# Reading a minibinder's interface with UPF0235 protein DRI91_05080

An aspartate near the end of the target chain sits among two arginines, a leucine and a tryptophan from our starting design, a helical minibinder of 92 residues. The target is UPF0235 protein DRI91_05080 from an Aquificota bacterium, and the site around that aspartate mixes charged groups, hydrophobic side chains and exposed backbone. All structures and outcomes here are computed, not measured.

Target sequence: MVSWYREGNRGTIIKVKVIPRSSKPGVQGVEGEYLKVRLKSPPVEGKANRELVEVLAKVLGVSKGQVEIIRGVKGRVKEVMLSGVRPEELEDLA

Starting binder: SPPSFEELAKNARRELKQQKDLPSDLRTALWAALQISRRMARALKEGGEPPSEEDKRLLAEAVREGRKALKKNDQEGIRELFRQIDEALAAQ

Folding the sequences together gives this model.
């Protein structure tokens, strides 16, 4: 069984798959081992990453500083550290 | 009197489960309301602490964003939830 999140040393780490250039941005849901997130931005690294942080911060009710992409900065598959977010808070996204 | 933050979280979860085809901005606002309300309830229960100013600000922002996403009056449960959140925040 593969989970889309795990506990890390500074918070919870989630695995995210980004779908760029979407007309309907937002969290799509959990599919397999990933949280799928649709972004309006093109796949230009800086723009998409800033939008991802904003979307996740809004959905989780945290500040942007609590959201850090720690792996996959250039790719569409990413790991994101969520400081101050417990795994239980993620259950309703699945 | 206004509902507790635990009740607000329960109500937000209920709306999310009942409404699978919500506009993405509205669904985001409900998820935020759920998570922040749950966090505020936990802080009170576990530590006896009042809600942080940051959590109050974030919850108020989620309600503002959620209202922008409400385009028709066919979501009475969600409008009532947002009104209840406003009442709970005003009581803080």
């Amino acid at each position: 069984m593969v989970s889309w999140y795990r506990e890390g040393n500074r918070g919870t780490i989630i695995k995210v798959k980004v779908i760029p250039r979407s007309s309907k941005p937002g969290v799509q849901g959990v599919e397999g081992e990933y949280l799928k997130v649709r972004l309006k931005s093109p796949p230009v690294e800086g723009k998409a990453n800033r939008e991802l942080v904003e979307v996740l911060a809004k959905v989780l009710g945290v500040s942007k500083g609590q959201v850090e992409i720690i792996r996959g900065v250039k790719g569409r598959v990413k790991e994101v550290m969520l400081s101050g977010v417990r795994p239980e808070e993620l259950e309703d996204l699945a | 009197s206004p509902p507790s933050f635990e009740e607000l979280a329960k109500n937000a979860r209920r709306e999310l489960k009942q409404q699978k085809d919500l506009p993405s901005d509205l669904r985001t606002a409900l998820w935020a309301a759920l998570q922040i309300s749950r966090r505020m309830a936990r802080a009170l229960k576990e530590g006896g602490e009042p809600p942080s100013e940051e959590d109050k600000r974030l919850l108020a922002e989620a309600v503002r964003e959620g209202r922008k996403a409400l385009k028709k009056n066919d979501q009475e449960g969600i409008r009532e939830l947002f009104r209840q959140i406003d009442e709970a925040l005003a009581a803080q």

Each variant makes changes to the best binder so far, which we call the template.

## 1. Positions 31 and 35

Binder Trp31 lies against target Val27, Val59 and Leu93, and binder Gln35 against target Leu60 and Glu89. Both also hydrogen-bond to the target backbone. Is the interaction likely to be reinforced by p.Trp31Asn with p.Gln35His?

No, it is likely to be badly undermined. No reliable bound arrangement emerges, so we cannot tell which change does the damage.

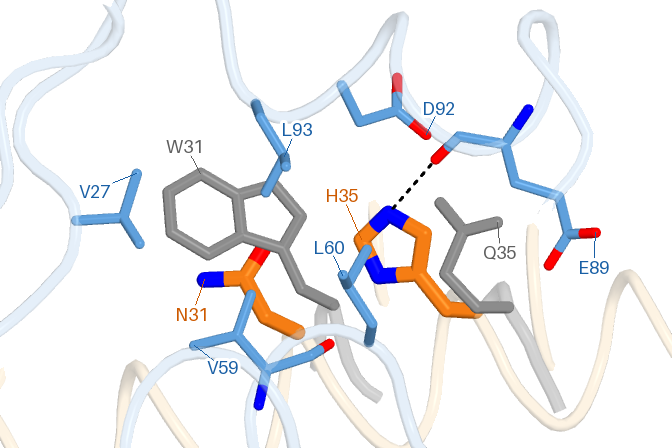
Changes p.Trp31Asn and p.Gln35His, with old side chains gray, new ones orange, and target Val27, Val59, Leu60, Glu89, Asp92 and Leu93 blue. In every panel, a dashed line is a polar contact in that particular model; the text follows the consensus of the predictions, so the two can differ.

## 2. Positions 27 and 35

Binder Arg27 and Gln35 hydrogen-bond to the backbones of target Val27 and Glu89, respectively. Can you help me work out how p.Arg27Ile with p.Gln35Asn affects recognition?

Predicted recognition suffers. Ile27 finds no lasting partner, while the shorter Asn35 bonds to the backbone of target Val59 instead. Losing either original hydrogen bond could be responsible.

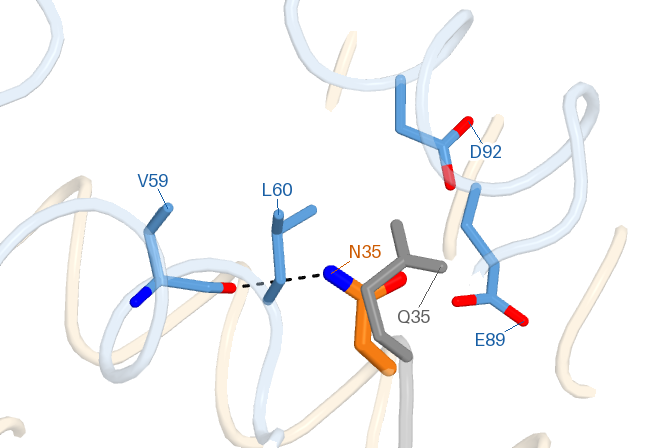
Change p.Gln35Asn beside target Val59, Leu60, Glu89 and Asp92.

## 3. Positions 38 and 46

Binder Arg38 forms a salt bridge with target Asp92 and bonds to the backbone of target Glu88, while binder Glu46 pairs with target Arg86. What is your call on p.Arg38Glu with p.Glu46His: keep, cut, or indifferent?

Cut; predicted binding is far worse, with no convincing placement. Glu38 may be repelled by the target's nearby acids, though the Glu46 salt bridge is also given up.

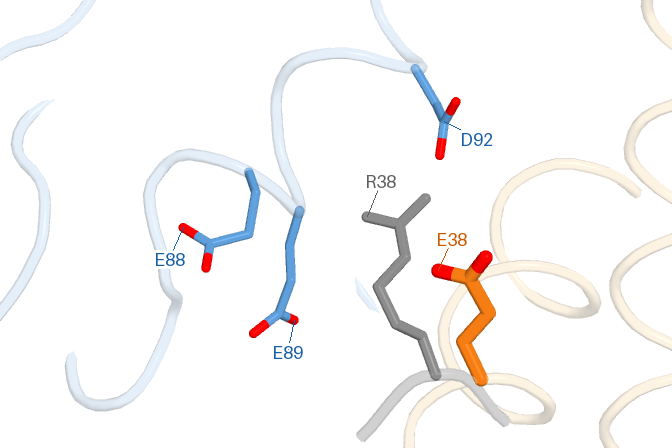
Change p.Arg38Glu near target Glu88, Glu89 and Asp92.

## 4. Positions 42 and 58

Binder Arg42 pairs with target Glu89 while touching the like-charged target Arg86, and binder Leu58 rests on target Val62. Suppose someone swaps in p.Arg42Val and p.Leu58Thr. Is that an upgrade?

No, it is a large predicted downgrade, and the docking becomes uncertain. Any relief from repulsion is perhaps outweighed by removing a salt bridge and shrinking a hydrophobic side chain.

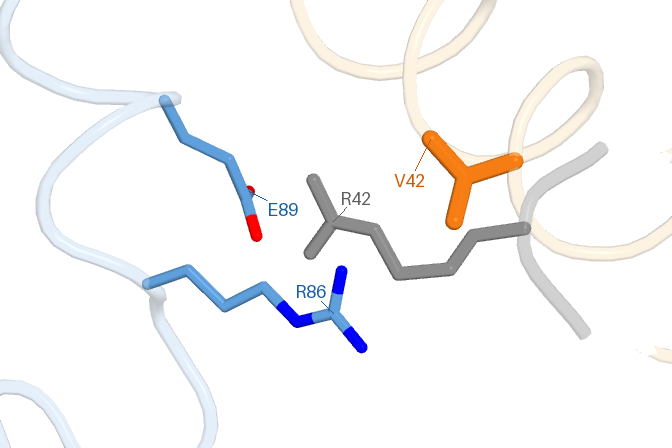
Change p.Arg42Val beside target Arg86 and Glu89.

## 5. Positions 32 and 35

Binder Ala32 only grazes target Lys58, Val59 and Gly61, and binder Gln35 meets target Leu60 and Glu89. Does p.Ala32Met with p.Gln35Glu compromise recognition?

Yes, predicted recognition is severely compromised. Without a trustworthy complex, we can only suspect that methionine crowds the interface or that the new acid repels target Glu89.

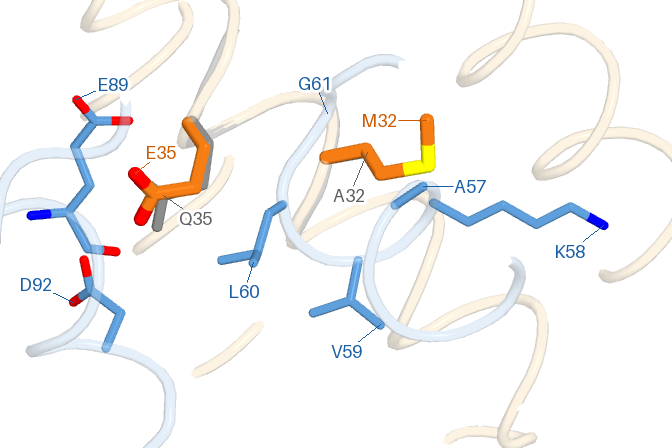
Changes p.Ala32Met and p.Gln35Glu, laid onto the template's pose near target Lys58, Val59, Leu60, Gly61 and Glu89.

## 6. Position 31

Recall that binder Trp31 covers target Val27, Val59 and Leu93; it also bonds to the backbone of target Asp92. Is the interaction likely to be reinforced by p.Trp31Gln alone?

Yes, it is likely reinforced, and this becomes the template. Gln31 keeps only the Val59 contact. Binder Ser24 now touches target Lys24, and binder Arg39 bonds to the backbone of target Leu60, although some other packing is lost. Removing the bulky ring may let the helix settle differently.

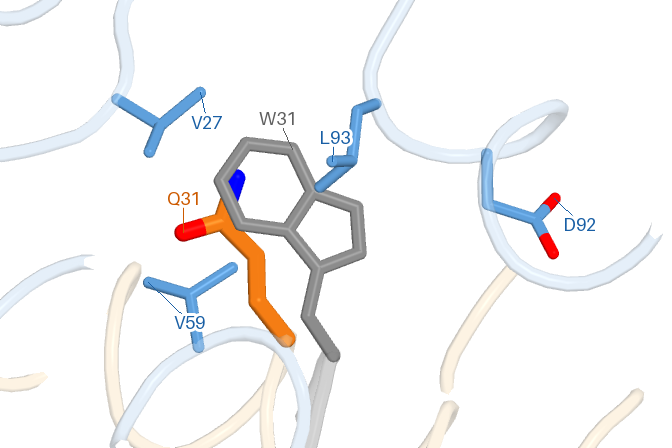
Change p.Trp31Gln among target Val27, Val59, Asp92 and Leu93.

## 7. Positions 46 and 58

Binder Glu46 still pairs with target Arg86, while binder Leu58 now just brushes target Gly61. How do you think p.Glu46Tyr with p.Leu58Ile affects recognition?

Predicted recognition suffers greatly, leaving no dependable binding mode. Both variants that remove Glu46 fare badly, which suggests that its salt bridge matters, but neither isolates it.

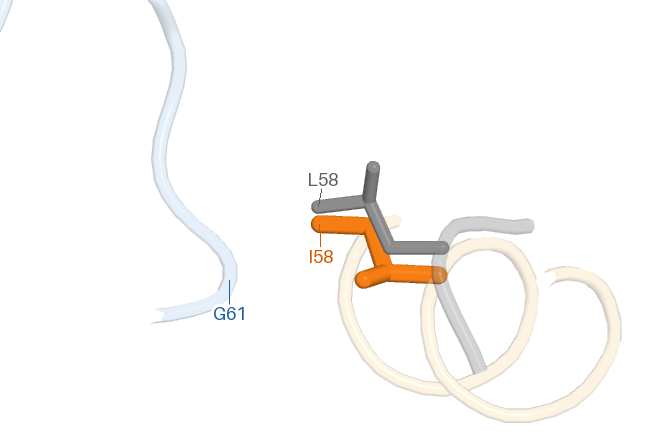
Change p.Leu58Ile near target Gly61.

## 8. Positions 35 and 62

Binder Gln35 touches target Leu60 and bonds to the backbone of target Glu89; binder Ala62 has no consistent partner. Would you keep, cut, or shrug at p.Gln35Phe with p.Ala62Arg?

Keep; predicted binding improves, and both changes join the template. Phe35 spreads across target Leu60, Glu89, Leu90, Asp92 and Leu93, while Arg62 lies against target Lys58 and bonds to its backbone. Binder Gln31 also gains a hydrogen bond to the backbone of target Val27. Covering leucines with a hydrophobic ring plausibly helps, but Arg62 may share the credit.

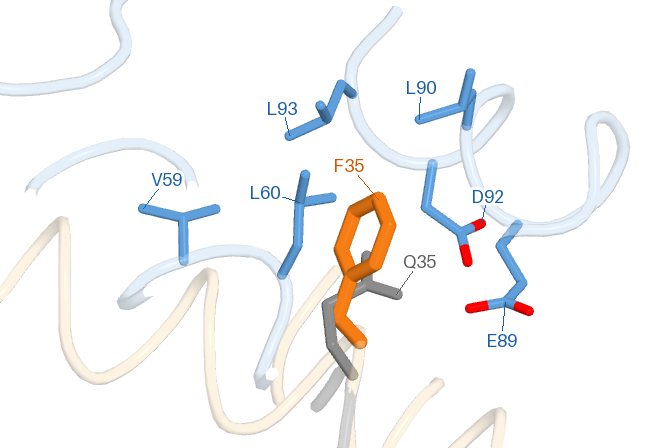
Change p.Gln35Phe among target Val59, Leu60, Glu89, Leu90, Asp92 and Leu93.

## 9. Positions 21 and 24

Asp21, in a binder loop, skims target Lys24. Binder Ser24 touches that lysine and target Pro25, bonding to the proline's backbone. Would p.Asp21Ile with p.Ser24Lys be an upgrade?

No, it is a steep predicted downgrade. Ile21 makes no stable contact, and the new lysine touches Pro25 without the hydrogen bond. Making the binder more positive beside target Lys24 may be the problem.

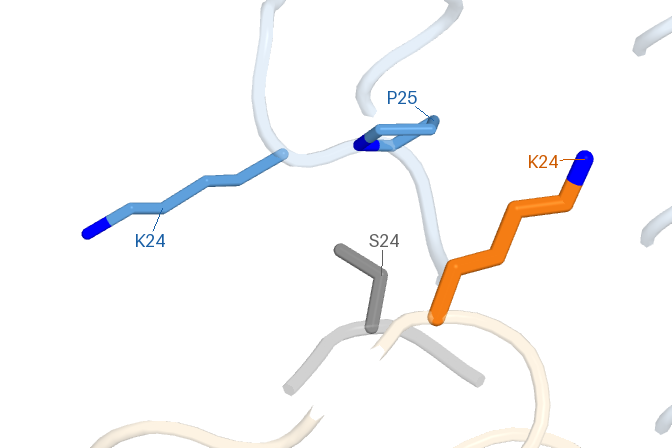
Change p.Ser24Lys beside target Lys24 and Pro25.

## 10. Positions 24 and 35

Binder Ser24 sits against target Lys24 and Pro25, and binder Phe35 covers the patch around target Leu60. Does p.Ser24Asp with p.Phe35Leu compromise recognition?

Yes, heavily, according to the prediction. Asp24 hardly reaches the target loop, and Leu35 misses target Leu90 and Leu93. Leucine may be too small for this patch, though the loosened loop contact could also explain the result.

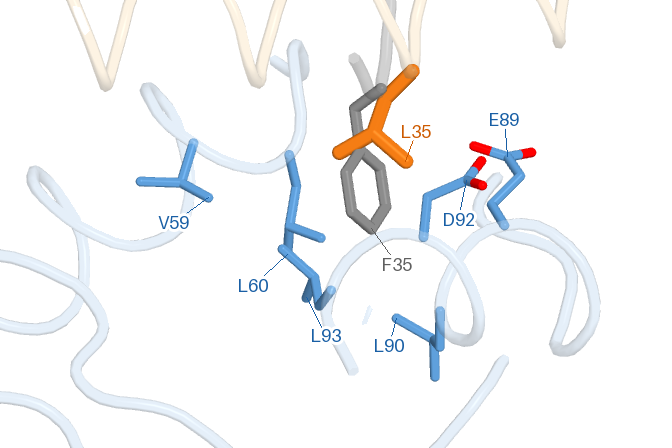
Change p.Phe35Leu among target Val59, Leu60, Glu89, Leu90, Asp92 and Leu93.

## 11. Position 31

Binder Gln31 touches target Val59 and bonds to the backbone of target Val27. Is the interaction likely to be reinforced by p.Gln31Tyr?

No, it is likely undermined. Tyr31 keeps Val59 and reaches target Leu93, but loses the hydrogen bond. Glutamine now outranks both tryptophan and tyrosine, suggesting that large rings fit less well here.

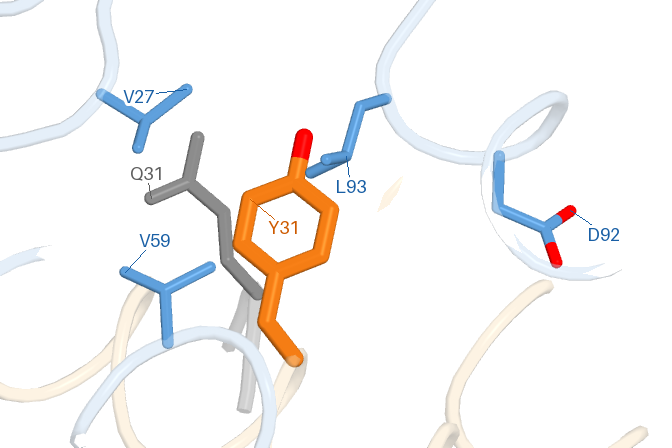
Change p.Gln31Tyr among target Val27, Val59, Asp92 and Leu93.

## 12. Position 39

Binder Arg39 hydrogen-bonds to the backbones of target Leu60 and Gly61. Can you tell me what p.Arg39Leu does to recognition?

Predicted recognition suffers sharply, and the binder finds no well-defined seat. This time a single change is responsible. Arginine probably anchors the helix by donating hydrogen bonds to backbone carbonyls, which a leucine side chain cannot do.

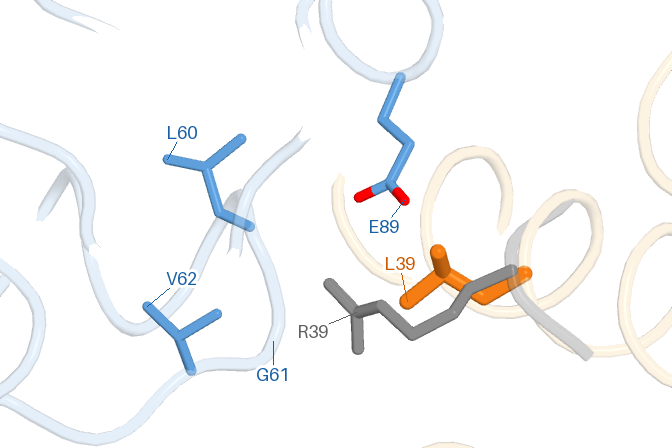
Change p.Arg39Leu near target Leu60, Gly61, Val62 and Glu89.

## 13. Positions 32 and 34

Binder Ala32 rests on target Val59, and binder Leu34 on target Asp92. What is your call on p.Ala32Gly with p.Leu34Phe: keep, cut, or indifferent?

Keep; predicted binding improves, and both enter the template. Gly32 scarcely contacts the target, while Phe34 stays against Asp92. Binder Arg42 gains a salt bridge to that aspartate and binder Leu58 regains target Val62, although Gln31 loses its hydrogen bond and Phe35 leaves target Leu90. A small repositioning of the helix may explain the gain, but we cannot credit either change alone.

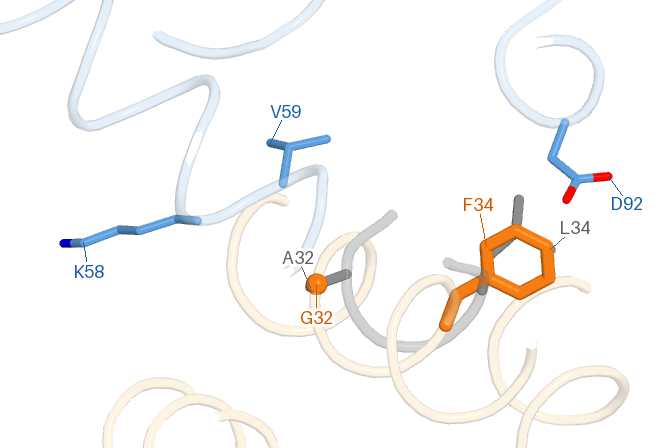
Changes p.Ala32Gly and p.Leu34Phe near target Lys58, Val59 and Asp92.

## 14. Positions 78 and 83

Ile78 and Arg83, in the binder's fourth helix, have no regular contact with the target. Suppose we introduce p.Ile78Val and p.Arg83Asp. Is that an upgrade?

No, the prediction is more of a wash, so the template stays. Both positions remain off the interface, which probably explains it. Elsewhere, Gln31 recovers its hydrogen bond while binder Asp21 loses a salt bridge with target Lys24.

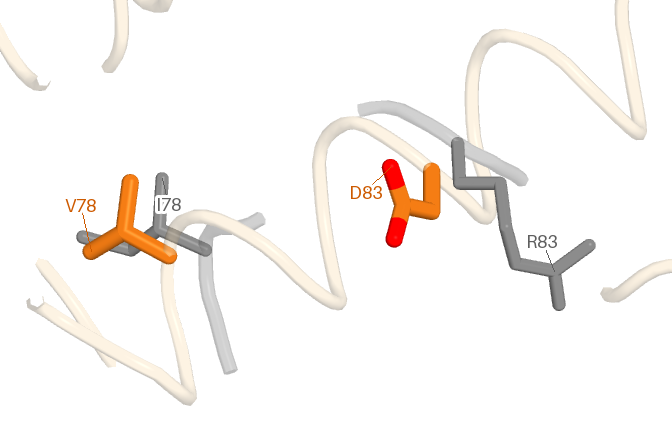
Changes p.Ile78Val and p.Arg83Asp, with no target residue near enough to draw.

## 15. Positions 38 and 79

Binder Arg38 forms a salt bridge with target Asp92, whereas binder Arg79 has no steady partner on the target. Does p.Arg38Gln with p.Arg79Ala compromise recognition?

No, predicted recognition is essentially unaffected, and neither change is adopted. Gln38 only brushes Asp92, and Ala79 stays out of contact. The bridge may be dispensable because binder Arg13 and Arg42 also pair with that aspartate.

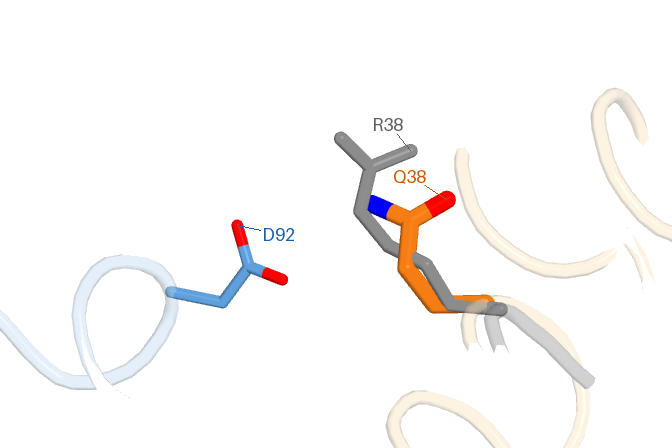
Change p.Arg38Gln beside target Asp92.

## 16. Positions 24 and 55

Binder Ser24 touches target Pro25 and bonds to its backbone; binder Asp55 makes no lasting target contact. Is the interaction likely to be reinforced by p.Ser24Leu with p.Asp55Ala?

No, it is likely left about as is, and the template stands. Leu24 gives up the hydrogen bond but lies against target Lys24 and Pro25, while Ala55 remains uninvolved. Gains elsewhere, including a backbone hydrogen bond between binder Gly32 and target Val59, may offset salt bridges lost by binder Asp21 and Arg42.

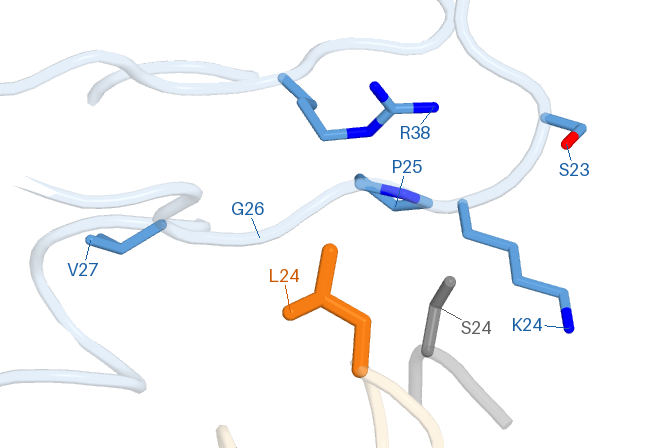
Change p.Ser24Leu near target Ser23, Lys24, Pro25, Gly26 and Val27.

## 17. Position 20

Lys20 sits in a binder loop without consistently touching the target. What effect on recognition would you expect from p.Lys20Pro?

Predicted recognition looks essentially the same, so we retain lysine. Pro20 does not engage the target either, and the loop apparently tolerates its stiffer backbone.

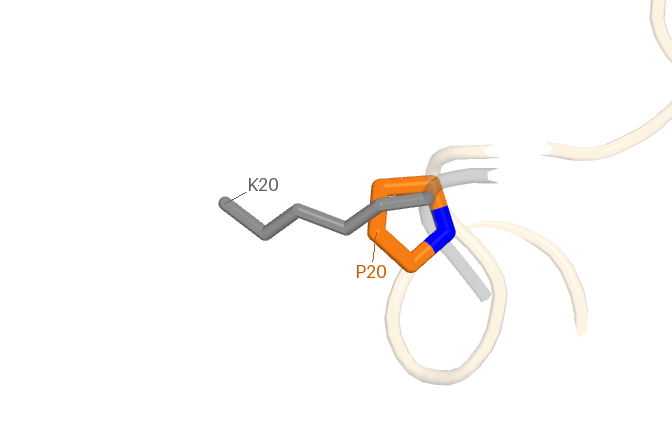
Change p.Lys20Pro, with no target residue close enough to show.

## 18. Positions 31 and 39

Binder Gln31 rests on target Val59. Binder Arg39 bonds to the backbones of target Leu60 and Gly61 and pairs with target Glu89. Is p.Gln31Ile with p.Arg39Glu one to keep, cut, or shrug at?

Cut; predicted binding is far worse, and no credible complex appears. Glutamate cannot donate those hydrogen bonds and probably repels Glu89. That fits the result for leucine at position 39, though Ile31 may contribute.

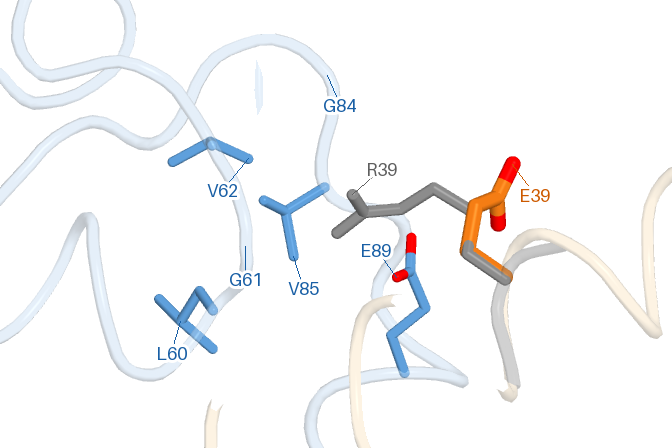
Change p.Arg39Glu, laid onto the template's pose near target Leu60, Gly61, Val62 and Glu89.

## What this target wants

The best design carries p.Trp31Gln, p.Ala32Gly, p.Leu34Phe, p.Gln35Phe and p.Ala62Arg. Its interface is confidently modelled, and its predicted binding is far better than the starting design's.

Final binder: SPPSFEELAKNARRELKQQKDLPSDLRTALQGAFFISRRMARALKEGGEPPSEEDKRLLAERVREGRKALKKNDQEGIRELFRQIDEALAAQ

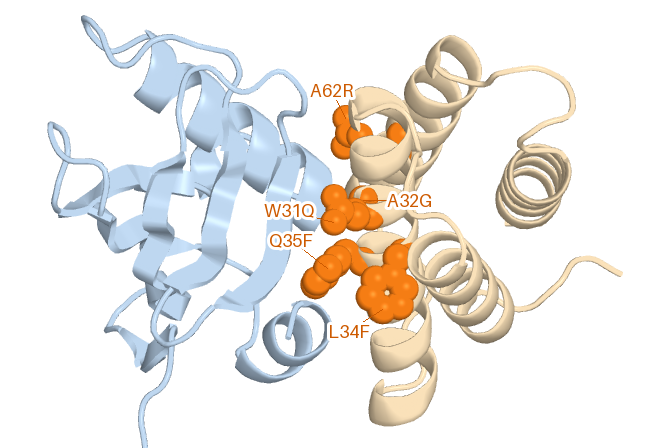
The whole final complex, with the target pale blue, the binder pale orange, and side chains that differ from the start as orange spheres.

The predictions favor an interface carried by the binder's second helix. The clearest evidence supports arginine at 39, hydrogen-bonding to the backbones of target Leu60 and Gly61, and glutamine over a large aromatic at 31.

Paired changes add less direct support for phenylalanine at 35 over the target's leucines, together with arginine at 62 against target Lys58, and for glycine at 32 together with phenylalanine at 34. Binder Arg42 and Glu46, facing target Asp92 and Arg86 respectively, look worth preserving, although neither is tested alone. Arg38 appears replaceable by glutamine and Ser24 by leucine, while the changes tried away from the interface bring no predicted gain.

Above all, the predictions argue against giving up Arg39. More tentatively, they disfavor acids at binder positions 35 and 38, which face the target's acidic helix, and added positive charge beside target Lys24.